# Editing a Helical Minibinder Against UPF0102 Protein CEE37_08150

The starting design was a 71-residue, three-helix minibinder directed at the bacterial UPF0102 protein CEE37_08150.

Target sequence: MNPSTRDIGNEAEGQAAQYLQNKGYRIIVRNYRIRFAEIDIIAQKDDVLVFCEVKSSRFSGESHPEIRVGHKKQIKIAKCAQSFLVENRPSFDSCRFDIISVKLVRGETVVEHFENAFWPPDGWDD

Starting binder: SSEREKARRVLRKLREILDKLDREGSDDENLRKFVENARRIAKKAIKEDENSPNFQAARWFVPALSKILFQ

Co-folded model of the target and the binder:
Amino acid sequence: MNPSTRDIGNEAEGQAAQYLQNKGYRIIVRNYRIRFAEIDIIAQKDDVLVFCEVKSSRFSGESHPEIRVGHKKQIKIAKCAQSFLVENRPSFDSCRFDIISVKLVRGETVVEHFENAFWPPDGWDD
Amino acid sequence: SSEREKARRVLRKLREILDKLDREGSDDENLRKFVENARRIAKKAIKEDENSPNFQAARWFVPALSKILFQ
């Protein structure tokens, strides 16, 4: 049975979640979704609430998944994070938006964690 | 700077919300704690460098909360 794109993305998210847990993060939720947006992982460590985007490459010889989040995606993630705050009213001292890159480097899976990778642009809440 | 002024405006807005909760006698402890936490974060952030992660977090976080609290 051939893996689907969805299956490959799910594996990368699982690897990212495991990476975060090994670094002492508590995973609050995966695939938090509103009608028009999704956040791959929401986690917390030391009262820092973290909204994570997982980027992966599809097992090719190419090892550089795009580590930027485009302007429109940043807006969607910010709105989704706002919805999370409304629904869950979590306790926290700070928050940030991270990228976790899951890629193949010479046939081995490498996870890189980019803290404070982006902030929503002005006007995100329009 | 423009970013500090935005943060100060939001601090004023959060104070107004706390005053409103006190006037109306709200017993919603979760909402009060949430607003107090947001105010604490914002106050800490406006003392930091504009490029610091805490300042940037407050710049996003506080407008996000104002929509929750003014509905």

Binder helix 3 set Trp60 into a largely hydrophobic target patch including Ala81, Leu85, Phe97 and Trp124. Helix 2 lay against the target loop spanning Arg89 to Asp93, and salt bridges reached target Arg89, Asp93 and Asp122. All structures and binding outcomes here were computed, not measured.

Each variant was made from, and compared with, the best design so far, called the parent.

## 1. Arginine 40 to tryptophan

Changing arginine 40 to tryptophan in helix 2 gave a poorer predicted binder. Arg40 had formed a salt bridge with target Asp93, which a neutral ring cannot replace. The variant could not be placed reliably on the target.

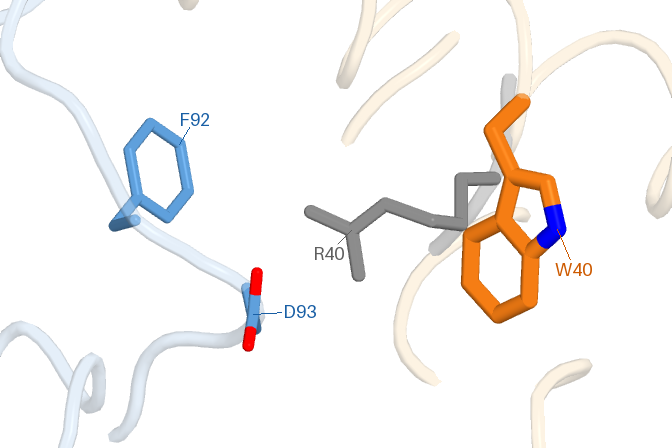
Arginine 40 (gray) to tryptophan (orange), with target Phe92 and Asp93 (blue). Dashes in these pictures mark polar contacts in a single prediction; the text counts only contacts that most of the models share.

## 2. Alanine 64 to glycine

The alanine 64 to glycine variant underperformed in silico. Ala64, in helix 3, had touched target Gln82 and Trp124 and hydrogen-bonded to Gln82 through its backbone. No dependable pose emerged, but removing the methyl group may have cost both packing and helix stability.

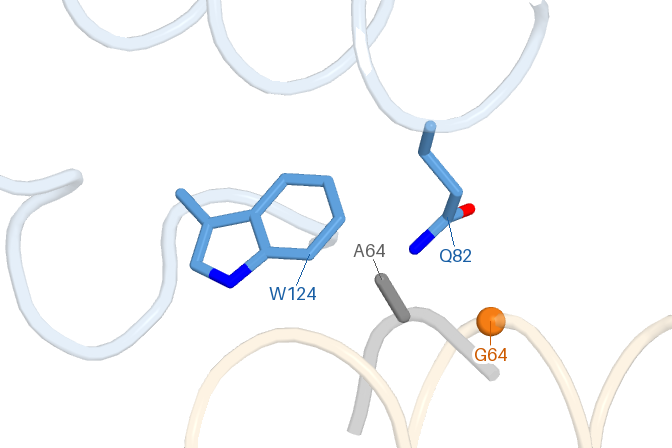
Alanine 64 to glycine, with target Gln82 and Trp124.

## 3. Tryptophan 60 to glutamine

Editing tryptophan 60 to glutamine made binding less likely, by the model. The ring had contacted target Phe51, Ala81, Leu85, Cys95, Phe97, Pro120 and Trp124. A polar amide probably suited this greasy patch poorly, though its placement was uncertain.

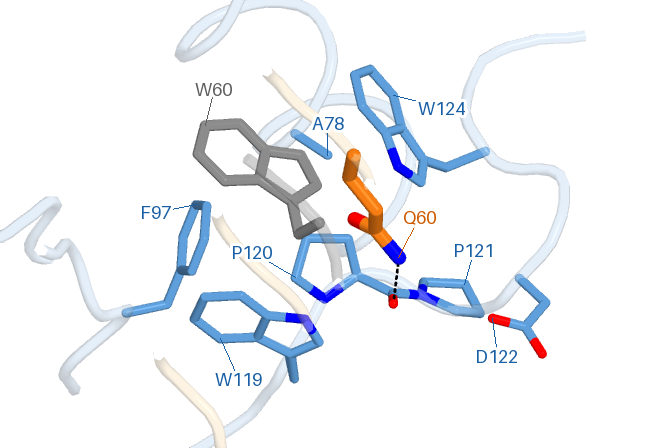
Tryptophan 60 to glutamine, with target residues including Phe97, Pro120 and Trp124.

## 4. Phenylalanine 61 to asparagine

With phenylalanine 61 changed to asparagine, the design was a poorer predicted binder. Phe61 had rested against target Leu85 and Phe92. The new interface was unresolved, but asparagine, small and polar, probably offered little to these nonpolar neighbors.

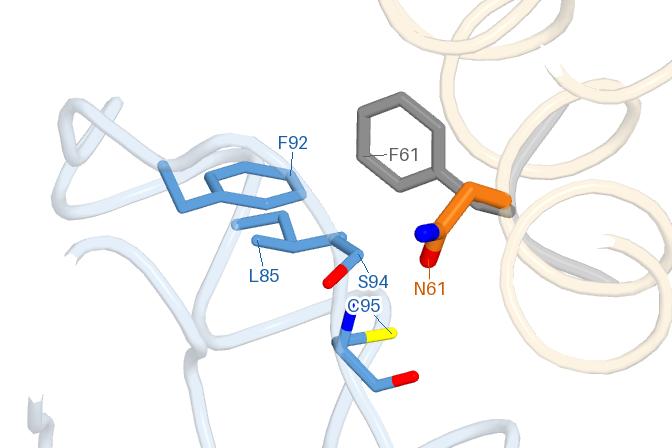
Phenylalanine 61 to asparagine, with target Leu85, Phe92, Ser94 and Cys95.

## 5. Lysine 67 to glutamate

Changing lysine 67 to glutamate left predicted binding about the same, and the parent stayed. From helix 3, lysine had only grazed target Gln82 and Asp125, and glutamate still brushed Gln82. Such light contact may explain why the charge reversal was tolerated.

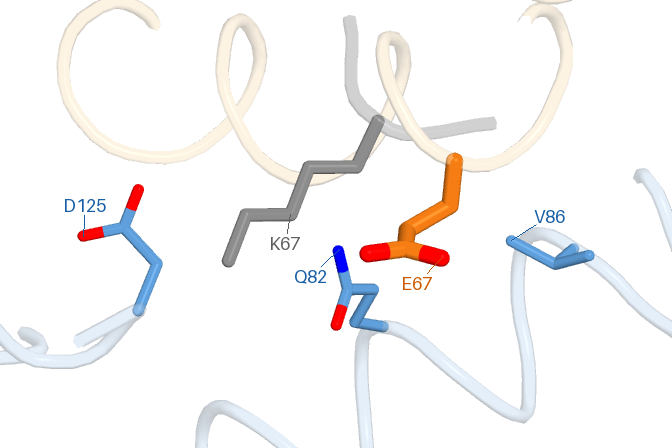
Lysine 67 to glutamate, with target Gln82, Val86 and Asp125.

## 6. Arginine 59 to phenylalanine

Arginine 59 to phenylalanine, in helix 3, underperformed in silico. Arg59 had made a salt bridge with target Asp122. Losing that pairing was a plausible cause, although the model gave no trustworthy view of the ring's contacts.

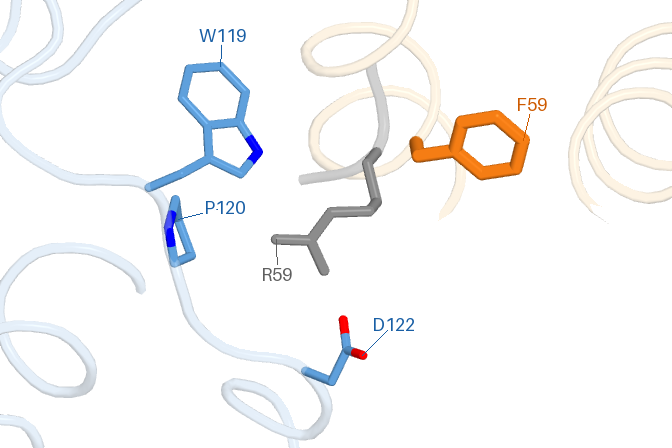
Arginine 59 to phenylalanine, with target Trp119, Pro120 and Asp122.

## 7. Edits at positions 3, 59 and 65

Together, glutamate 3 to aspartate, arginine 59 to glutamate and leucine 65 to phenylalanine made the design less likely to bind, by the model. Of the original residues, only Arg59 had steadily engaged the target. Glutamate there might have repelled target Asp122, but the pose was uncertain and no edit could be singled out.

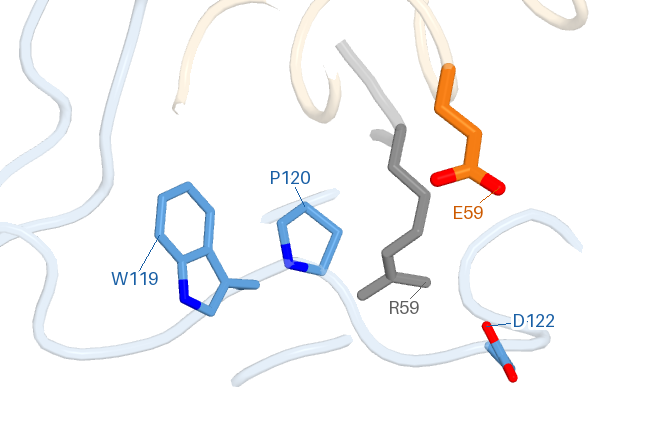
Arginine 59 to glutamate, with target Trp119, Pro120 and Asp122.

## 8. Isoleucine 41 to valine

The isoleucine 41 to valine variant outperformed in silico and became the parent. In helix 2, isoleucine had touched target Phe92 and Asp93, while the shorter valine reached only Asp93. Binder Phe34 gained contact with target Pro90, and binder Phe61 lost target Leu85. The helix may have settled differently against the loop, but these contacts did not clearly explain the gain.

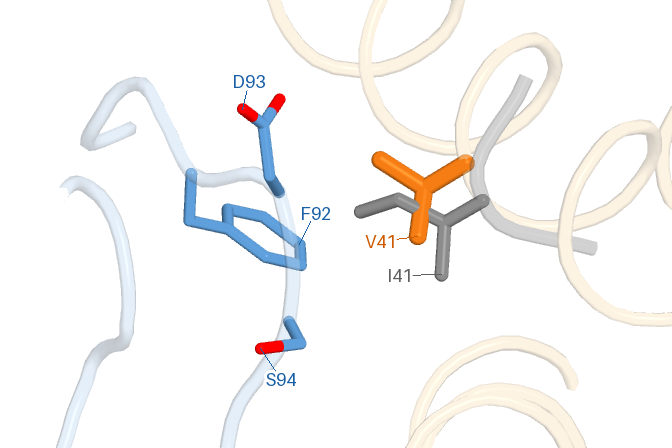
Isoleucine 41 to valine, with target Phe92, Asp93 and Ser94.

## 9. Tryptophan 60 to methionine

Editing tryptophan 60 to methionine produced a better predicted binder, which was carried forward. Methionine kept contact with target Ala81, Leu85, Phe97 and Trp124, giving up Phe51, Cys95 and Pro120. Although some contacts elsewhere also lapsed, binder Pro53 gained a backbone-to-backbone hydrogen bond with target Cys95, and binder Asn51 and Ala57 met target Trp119 and Phe92, respectively. Slimmer than tryptophan yet hydrophobic, unlike glutamine, methionine may have satisfied the patch while letting helix 3 seat better.

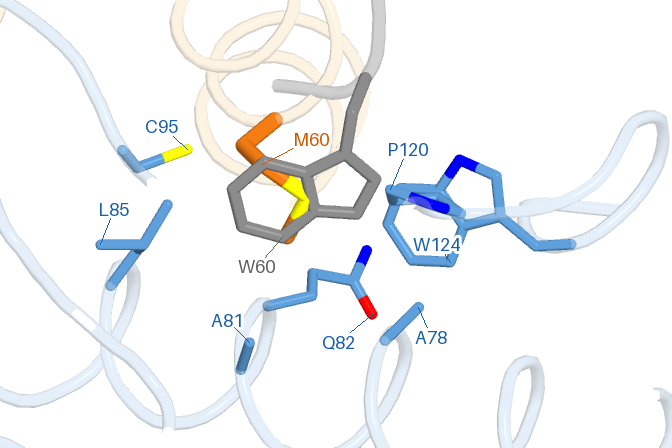
Tryptophan 60 to methionine, with target residues including Ala81, Leu85 and Trp124.

## 10. Edits at positions 37, 56 and 59

Changing asparagine 37, glutamine 56 and arginine 59 all to tyrosine gave a far poorer predicted binder. In the parent, Asn37 and Arg59 had hydrogen-bonded to the backbones of target Phe92 and Pro120, respectively, and Gln56 had leaned on target Trp119. Bulky rings may have disrupted these close approaches, but no reliable pose showed which mattered.

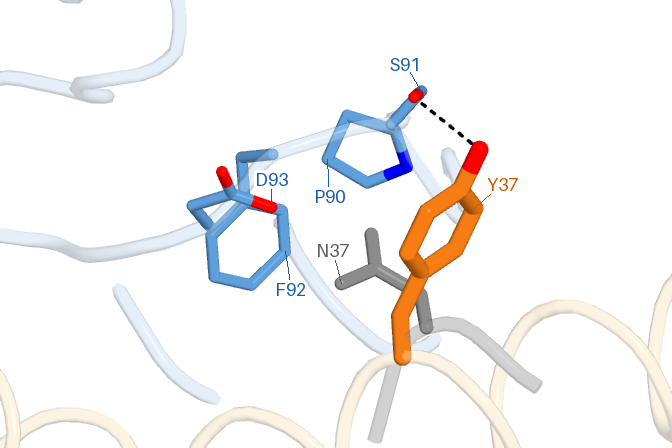
Asparagine 37 to tyrosine, with target Pro90, Ser91, Phe92 and Asp93.

## 11. Glutamate 50 to proline

Glutamate 50 to proline made binding more likely, by the model, and was kept. Neither residue made steady target contact, but binder Gln56 shifted from target Trp119 to Cys95 and Phe97. Proline restricts backbone motion, so it may have acted indirectly by stiffening the loop before helix 3.

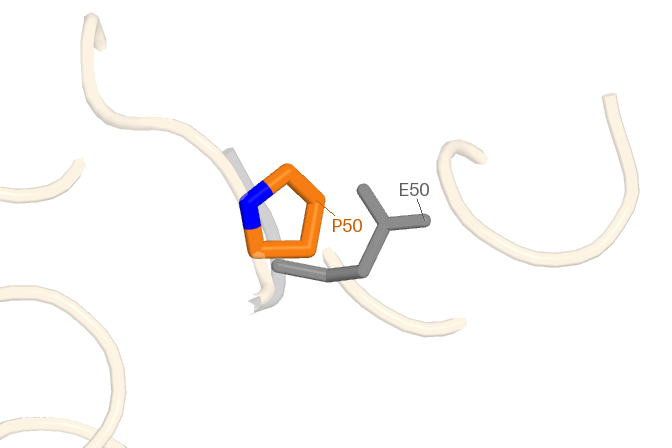
Glutamate 50 to proline, with no target residue near enough to draw.

## 12. Lysine 67 to valine

The lysine 67 to valine variant roughly matched the parent in silico and was not adopted. Lysine now lay against target Val86, and valine did likewise. Alongside the glutamate result, this suggested that the position did not need a positive charge.

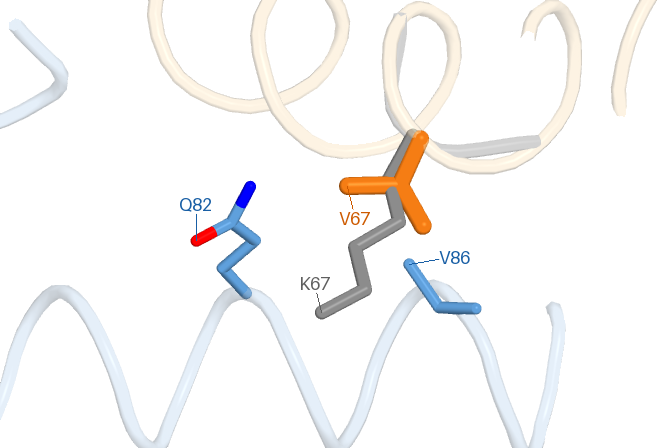
Lysine 67 to valine, with target Gln82 and Val86.

## 13. Alanine 57 to valine

With alanine 57 changed to valine, the design was far less likely to bind, by the model. Ala57 had nestled against target Phe92 and Ser94. Valine's branched side chain probably crowded this spot on helix 3, though the variant's docking was too uncertain to confirm it.

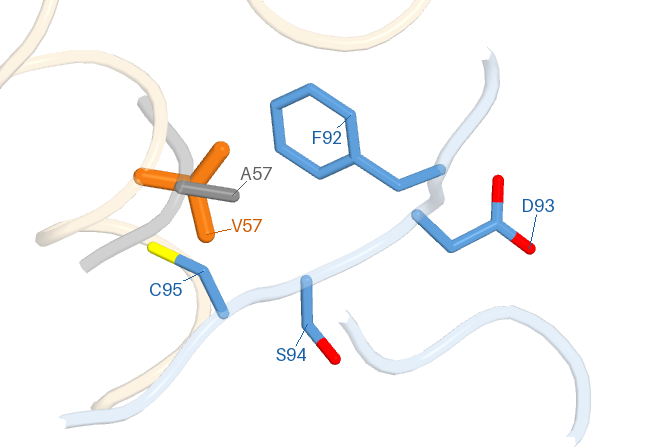
Alanine 57 to valine, with target Phe92, Asp93, Ser94 and Cys95.

## 14. Edits at positions 30, 62 and 63

Together, asparagine 30 to glutamine, valine 62 to lysine and proline 63 to alanine outperformed the parent in silico, and all were retained. Asn30 had only skimmed target Arg89, whereas the longer glutamine lay against it and hydrogen-bonded to the backbone of target Asn88. Lys62 turned a glancing contact with target Asp125 into a salt bridge. Ala63 preserved proline's contacts with target Gln82, Trp124 and Asp125, perhaps with less helical strain. Binder Arg40 lost its bridge to target Asp93. The gain could not be assigned to any one edit.

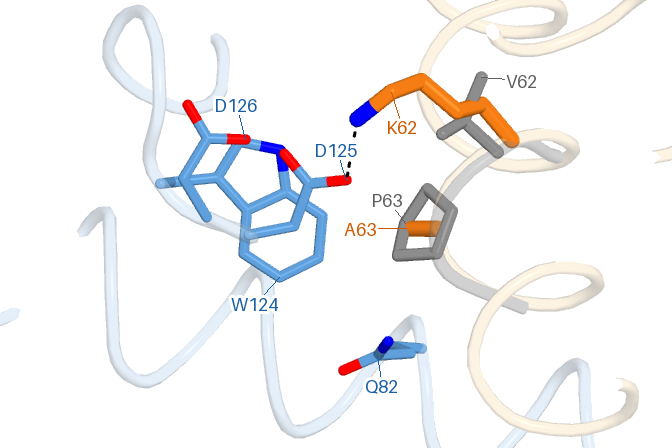
Proline 63 to alanine and valine 62 to lysine, with target Gln82, Trp124, Asp125 and Asp126.

## 15. Edits at positions 37, 53 and 68

Combining asparagine 37 to alanine, proline 53 to valine and isoleucine 68 to tryptophan yielded a much poorer predicted binder. Ala37 lost the hydrogen bond to target Phe92, and Trp68 touched target Arg89 but no longer Val86. Val53 kept the backbone bond with target Cys95 and added packing nearby. The losses may have outweighed the additions, but the edits were not tested separately.

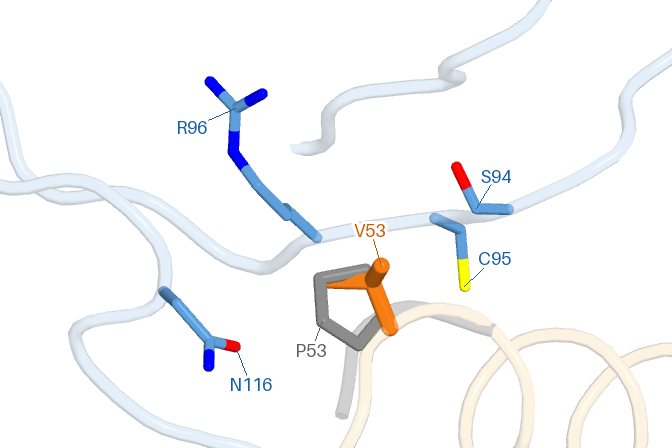
Proline 53 to valine, with target Ser94, Cys95, Arg96 and Asn116.

## 16. Proline 53 to asparagine

Proline 53 to asparagine left predicted binding essentially unchanged, so the parent stayed. Both residues touched target Arg96 and made the backbone bond with target Cys95. That bond uses main-chain atoms, which probably explained the tolerance.

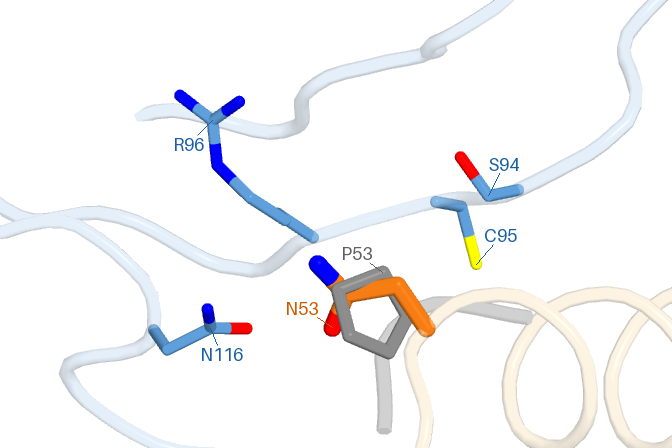
Proline 53 to asparagine, with target Ser94, Cys95, Arg96 and Asn116.

## The final design

Variant 14 was the best overall, a far better predicted binder than the start, with a confidently modelled interface. It carried Gln30, Val41, Pro50, Met60, Lys62 and Ala63.

Final binder: SSEREKARRVLRKLREILDKLDREGSDDEQLRKFVENARRVAKKAIKEDPNSPNFQAARMFKAALSKILFQ

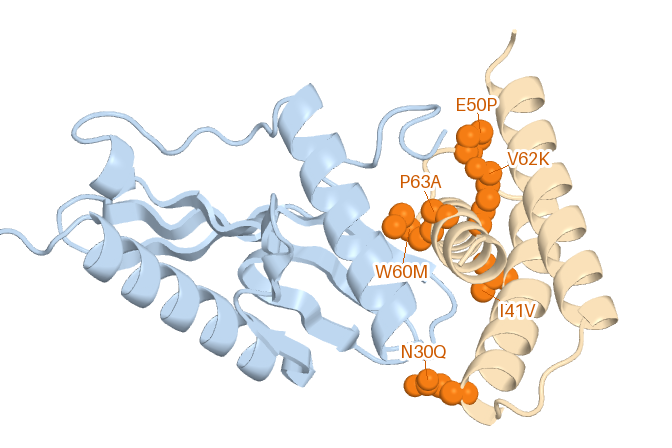
The final complex, with the target pale blue, the binder pale orange and changed side chains as orange spheres.

## What this target wants

The predictions favored a hydrophobic center on binder helix 3: flexible methionine at 60, aromatic Phe61 against target Phe92, and small alanines at 57 and 64. Around it, they favored basic Arg59 and Lys62 near the target's acidic stretch, Gln30 and Asn37 bonding to the target loop's backbone, and Ile68 against target Val86, although only Arg59 among these was tested alone. Compact Val41 and a loop proline at 50 also helped.

Positions 53 and 67 tolerated the single edits tried, with 53 keeping its backbone bond to target Cys95. The predictions argued against polar amides at 60 or 61, branching at 57, glycine at 64, and aromatic replacements for the arginines at 40 and 59.